# Side-chain changes at the interface of an antibody Fv and a helix-turn-helix protein

The target was a helix-turn-helix protein from Bacteroidota: MTEENTFLYSIGRNIAKLRRKKGLSQLDVCAEIKMEKPNLSSIENGRQNVTSLTLLKIAKAIGVEVKEFFEI

The starting Fv, numbered sequentially along each chain, was: VH: EVQLVQSGAEVKKPGSSVKVSCKASGYTFNSYLISWVRQAPGQGLEWMGEILPIFGSAYYAQKFQGRVTITADESTSTAYMELSSLRSEDTAVYYCARRIPMLGGTLDYWGQGTLVTVSS VL: NFMLTQPHSVSESPGKTVTISCTRSSGSIGGSKVQWYQQRPGSAPTTVIYRNSNRPSGVPDRFSGSIDSSSNSASLTISGLKTEDEADYYCQSLDTDTDSMVFGGGTKLTVL

All structures and effects on binding were computed predictions, not measurements.

## Contacts around target Lys34, Asp28 and Arg20

The first mutant combined heavy-chain p.Ile54Leu with light-chain p.Asp97Ile. Ile54 had rested against target Lys34, while Asp97 had grazed target Arg20. The takeaway was that predicted binding improved, and this mutant became the current lead. Both new residues kept their predecessors' contacts, which left the gain unexplained.

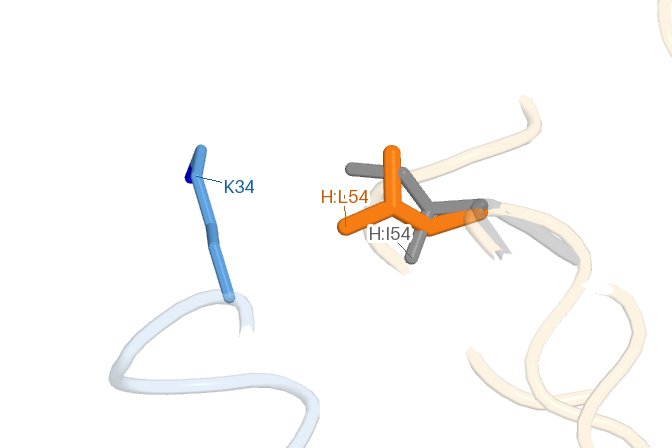
Heavy-chain p.Ile54Leu beside target Lys34, with the old side chain gray, the new one orange and the target blue. Only one of the repeated predictions is pictured each time, with dashes for its possible hydrogen bonds; only those that persist from model to model count as bonds in the text.

Heavy-chain p.Leu52Val and p.Phe55Tyr came with light-chain p.Thr96Gln. Leu52 had touched target Cys30 and Ala31, Phe55 had covered target Lys34 to Glu36, and Thr96 had met target Arg20, Gly23 and Leu24. The predicted outcome was a large loss of affinity. The complex could not be modelled reliably, so the cause remained open.

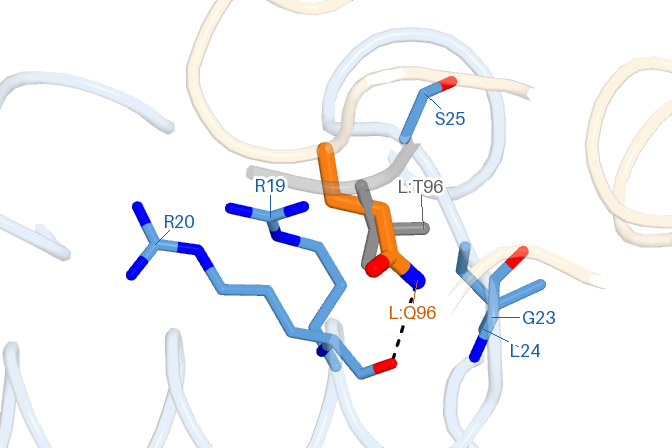
Light-chain p.Thr96Gln near target Arg20, Gly23 and Leu24.

Light-chain p.Thr96Gln was next joined by heavy-chain p.Arg99His and p.Pro101Trp. Arg99 had formed a hydrogen bond to target Ser25 and a salt bridge with target Asp28, while Pro101 lay against target Ala31. Introduced into the current lead, these changes sharply reduced predicted binding. No dependable pose emerged, but the shorter, mostly neutral histidine would probably forfeit the salt bridge, and tryptophan might crowd the helix.

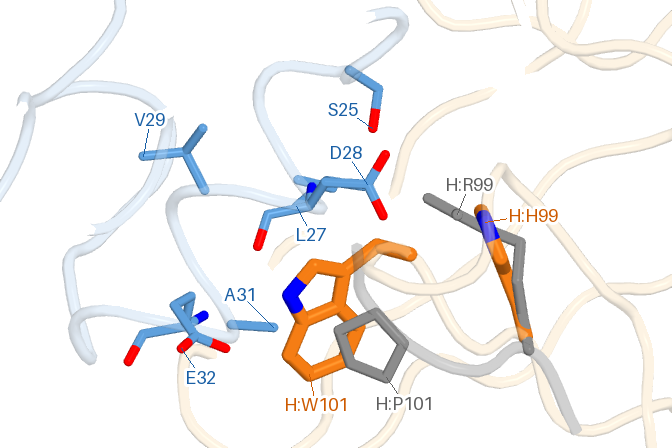
Heavy-chain p.Pro101Trp and p.Arg99His, overlaid on the earlier pose near target Ser25, Asp28 and Ala31.

## The helix face at target Leu27, Cys30 and Ala31

Heavy-chain p.Leu33His and light-chain p.Ile97Met replaced a leucine lying against target Leu27 and an isoleucine skimming target Arg20. On balance, predicted binding deteriorated greatly. The Fv's placement was uncertain, although a polar histidine plausibly suited the hydrophobic target Leu27 poorly.

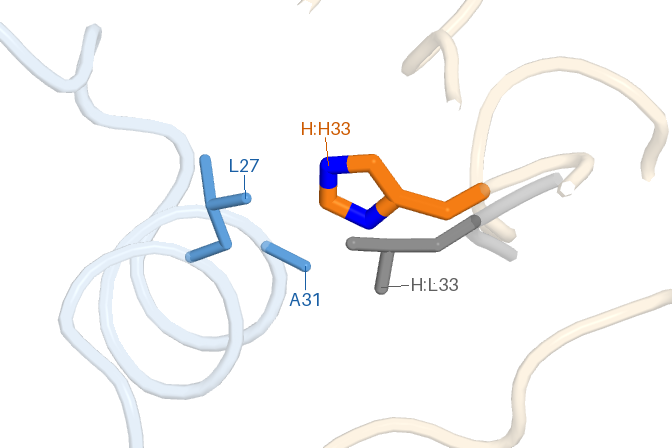
Heavy-chain p.Leu33His beside target Leu27 and Ala31.

Heavy-chain p.Ser31Asp and p.Leu52Asp altered a serine with no stable partner and the leucine covering target Cys30 and Ala31. The prediction was a large drop in affinity. No binding mode could be trusted, but burying a carboxylate against this nonpolar patch would probably be costly.

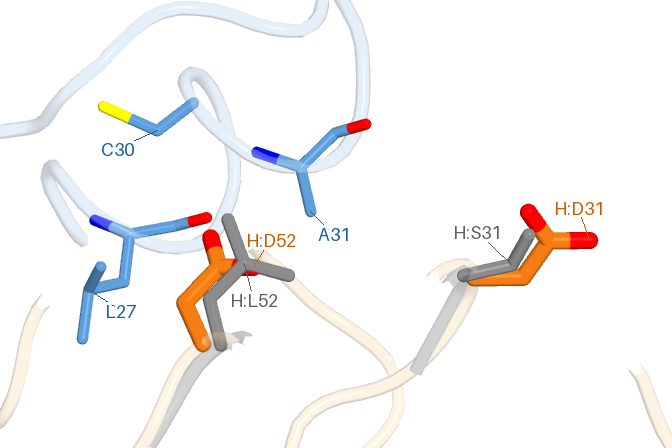
Heavy-chain p.Leu52Asp and p.Ser31Asp, overlaid on the earlier pose near target Leu27, Cys30 and Ala31.

Heavy-chain p.Leu52Val shortened that same leucine, while light-chain p.Ser32Gln replaced a serine that brushed target Gly23. In the current lead, the pair produced a large loss of modelled binding. Val52 touched target Leu27 instead of Cys30 and Ala31, Gln32 found no lasting partner, and light-chain Thr96 lost its backbone hydrogen bond to target Arg20. Valine may have lacked the reach to span the patch.

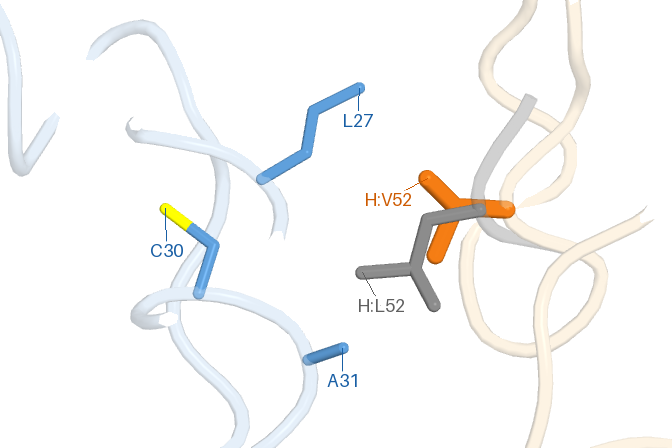
Heavy-chain p.Leu52Val beside target Leu27, Cys30 and Ala31.

## Heavy-chain CDR2 and the surface around target Lys37

Heavy-chain p.Ala58Phe and p.Thr106Leu changed residues that had made no consistent target contact. Taken together, they improved predicted binding and were carried forward. Phe58 lightly touched target Leu27 and Lys37, while Leu106 stayed clear. Heavy-chain Ser57 and light-chain Thr96 gained hydrogen bonds to the backbones of target Lys37 and Arg20, respectively, although heavy-chain Phe55 left target Lys34 and light-chain Leu94 loosened from target Ser25. The benefit may therefore have come from a resettling of the interface.

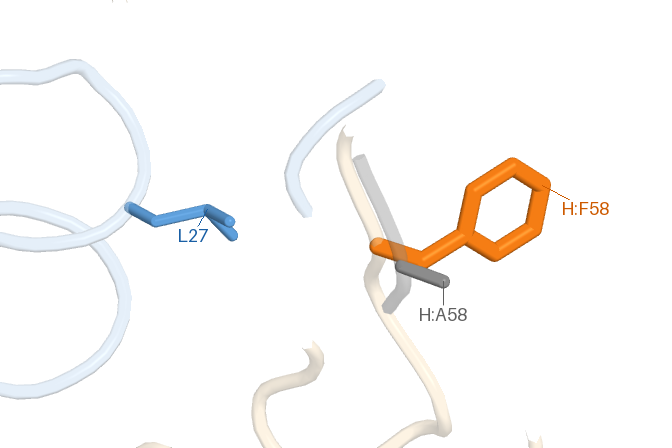
Heavy-chain p.Ala58Phe near target Leu27.

Heavy-chain p.Glu50Val, p.Leu52Trp and p.Ser57Tyr followed. Glu50 had contacted target Leu27, Leu52 had covered target Cys30 and Ala31, and Ser57 had bonded to the backbone of target Lys37. The computed outcome was a steep loss of affinity. The model settled on no reliable arrangement, perhaps because the added aromatic rings overfilled a closely fitting surface.

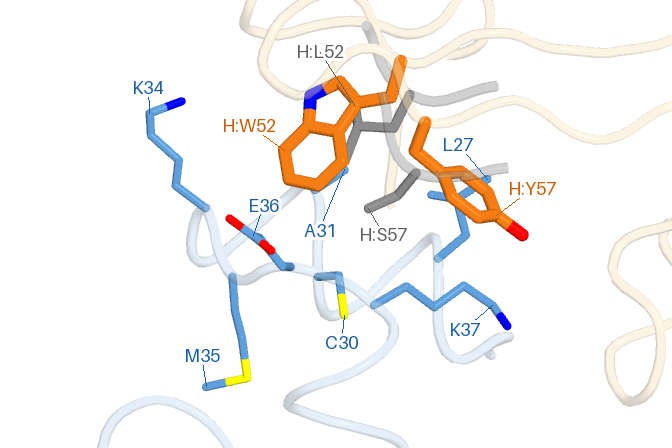
Heavy-chain p.Leu52Trp and p.Ser57Tyr near target Cys30, Ala31 and Lys37.

Heavy-chain p.Leu33Gly and p.Tyr59Arg replaced side chains resting on target Leu27 and Lys37, respectively. Placed in the current lead, they greatly weakened predicted binding. Gly33 made no stable contact, Arg59 brought positive charge close to target Lys37, and light-chain Thr96 lost its hydrogen bonds with target Arg20. Lost packing and charge repulsion could both have contributed.

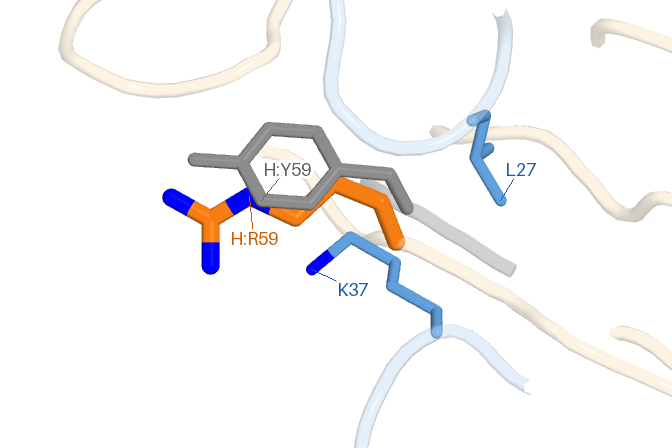
Heavy-chain p.Tyr59Arg beside target Leu27 and Lys37.

Heavy-chain p.Phe55Asn and p.Pro101Asn accompanied light-chain p.Leu94Thr. Phe55 had lain over target Met35 and Glu36, Pro101 had met target Ala31, and Leu94 had grazed target Gly23, Ser25 and Asp28. The upshot was much poorer predicted binding. The geometry was unresolved, but exchanging nonpolar side chains for polar ones probably sacrificed hydrophobic burial.

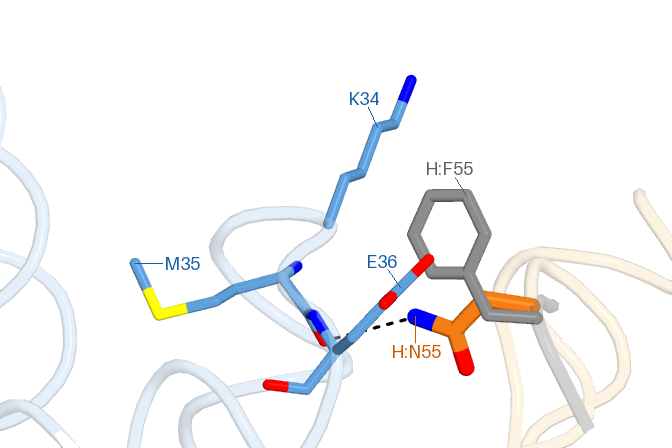
Heavy-chain p.Phe55Asn beside target Lys34, Met35 and Glu36.

## The CDR3 loops around target Leu24 and Asp28

Heavy-chain p.Ile100Val was combined with light-chain p.Ser32Asn and p.Met101Leu. Ile100 had skimmed target Asp28, and neither light-chain residue had a persistent contact in the current lead. The predicted outcome was a gain of affinity, and all three changes were retained. Val100 still skimmed target Asp28, Asn32 brushed target Gly23, and Leu101 remained apart. Heavy-chain Phe55 regained target Lys34 and light-chain Leu94 regained target Ser25, suggesting an indirect improvement in fit.

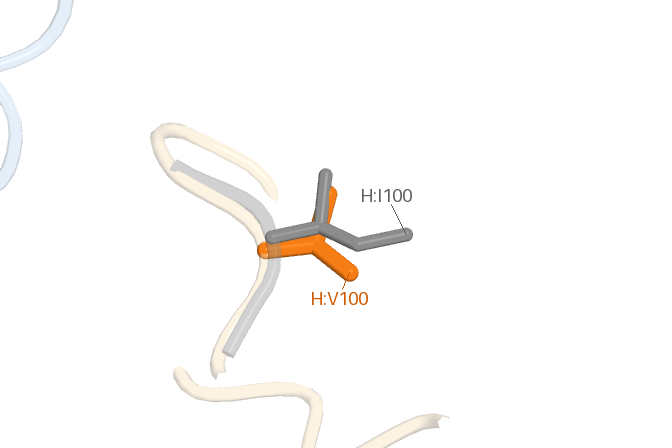
Heavy-chain p.Ile100Val, with no target residue near enough to be drawn.

Heavy-chain p.Met102Lys was paired with light-chain p.Thr96Trp. Met102 had lain against target Leu24, Asp28 and Glu32, while Thr96 had hydrogen-bonded with target Arg20 and touched target Gly23 and Leu24. Added to the current lead, the changes reduced predicted binding. Lys102 gained a salt bridge with target Glu32 and a hydrogen bond to the backbone of target Ala61. It kept its backbone bond to target Asp28 but lost the packing there. Trp96 lost the hydrogen bonds with target Arg20 and the contact with target Leu24. These losses apparently outweighed the new polar contacts.

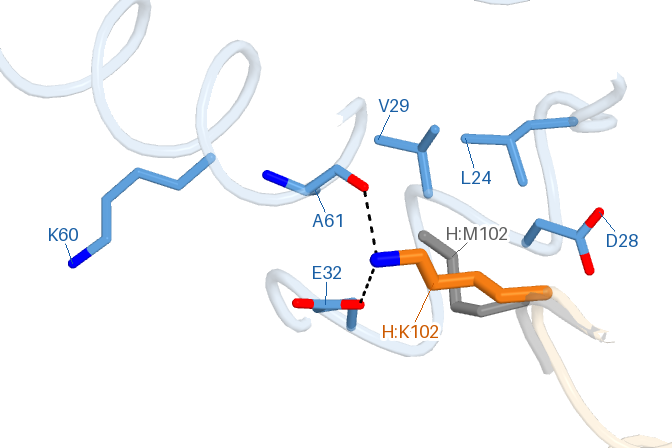
Heavy-chain p.Met102Lys among target Leu24, Asp28, Glu32 and Ala61.

## Heavy-chain packing from target Leu27 to Lys37

Heavy-chain p.Leu52Val and p.Ser57Asp altered the leucine on target Cys30 and Ala31 and the serine bonded to the backbone of target Lys37. Overall, modelled binding deteriorated. Val52 reached target Leu27 and Ala31 but not Cys30. Asp57 kept the hydrogen bond and pressed against target Lys37, which heavy-chain Tyr59 no longer contacted, while light-chain Thr96 lost its bond to the backbone of target Arg20. Placing an acid near the lysine seemingly failed to offset these losses.

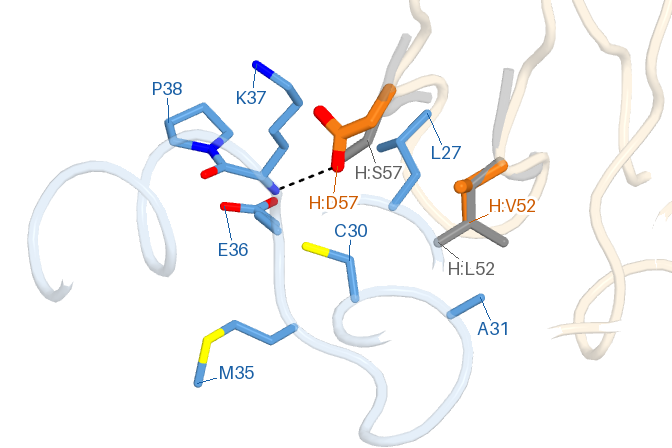
Heavy-chain p.Ser57Asp and p.Leu52Val near target Leu27, Cys30, Ala31 and Lys37.

Heavy-chain p.Leu33Asn, p.Leu54Gly and p.Phe58Tyr replaced the leucines on target Leu27 and Lys34 and the ring grazing target Leu27 and Lys37. The expected result was a large loss of affinity. Asn33 only brushed target Leu27 and Ala31, Gly54 lost contact, and Tyr58 kept the same light touches. Removal of the leucine packing was the likeliest cause, although no change was tested alone.

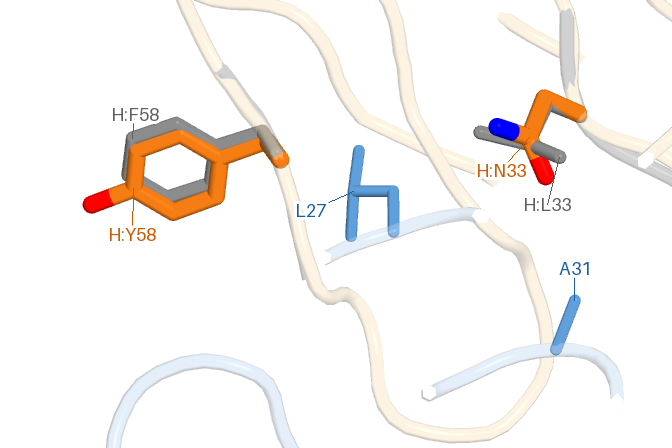
Heavy-chain p.Leu33Asn and p.Phe58Tyr near target Leu27 and Ala31.

Heavy-chain p.Leu52Ala and p.Met102Lys changed the leucine on target Cys30 and Ala31 and the methionine on target Leu24, Asp28 and Glu32. Introduced into the current lead, they lowered predicted binding. Ala52 retained only target Ala31, and Lys102 again paired with target Glu32. Heavy-chain Pro101 left target Ala31, heavy-chain Ser57 switched to the backbone of target Met35, and light-chain Thr96 lost its backbone bond to target Arg20. The salt bridge appeared not to compensate for the looser fit.

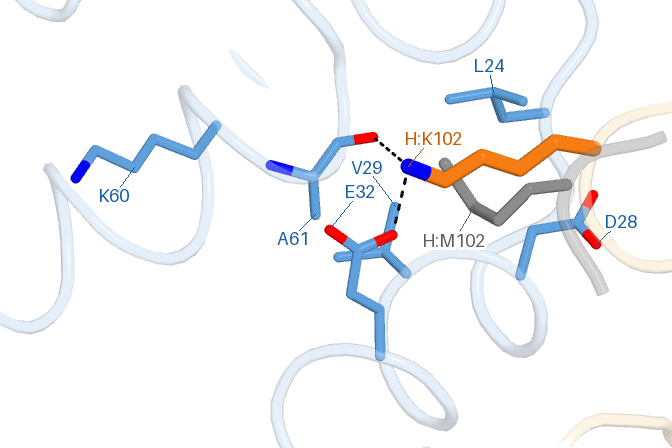
Heavy-chain p.Met102Lys beside target Leu24, Asp28, Glu32 and Ala61.

## The interface as a whole

The best design was the eleventh mutant, which carried heavy-chain p.Ile54Leu, p.Ala58Phe, p.Ile100Val and p.Thr106Leu with light-chain p.Ser32Asn, p.Asp97Ile and p.Met101Leu. Its interface was modelled confidently, and its predicted binding was far better than that of the starting Fv.

Its sequence was: VH: EVQLVQSGAEVKKPGSSVKVSCKASGYTFNSYLISWVRQAPGQGLEWMGEILPLFGSFYYAQKFQGRVTITADESTSTAYMELSSLRSEDTAVYYCARRVPMLGGLLDYWGQGTLVTVSS VL: NFMLTQPHSVSESPGKTVTISCTRSSGSIGGNKVQWYQQRPGSAPTTVIYRNSNRPSGVPDRFSGSIDSSSNSASLTISGLKTEDEADYYCQSLDTITDSLVFGGGTKLTVL

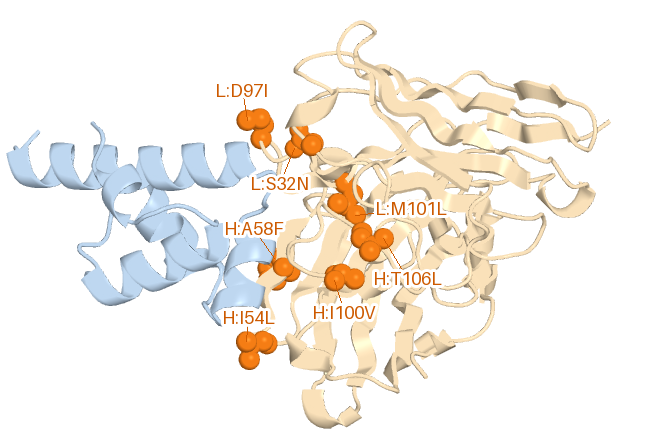
The final complex, with the target pale blue, the binder pale orange and the changed side chains as orange spheres.

The predictions favored nonpolar heavy-chain packing: Leu33 on target Leu27, Leu52 on target Cys30 and Ala31, Pro101 on target Ala31, and Met102 across target Leu24, Asp28 and Glu32. Heavy-chain Leu54, Phe55 and Tyr59 extended this cover along target Lys34 to Lys37. The favored polar anchors were a positive heavy-chain Arg99 at target Asp28, a negative light-chain Asp99 at target Arg19 (never varied), and the small hydrogen-bonding heavy-chain Ser57 and light-chain Thr96 at target Lys37 and Arg20.

Predicted gains came from conservative or mostly hydrophobic changes at the margins of this core. Because changes always came in groups, individual effects remained inferences. Within that limit, the predictions argued against polar residues or glycine at heavy-chain 33, smaller, bulkier or charged residues at heavy-chain 52, positive charge beside target Lys37, and larger side chains at light-chain 96.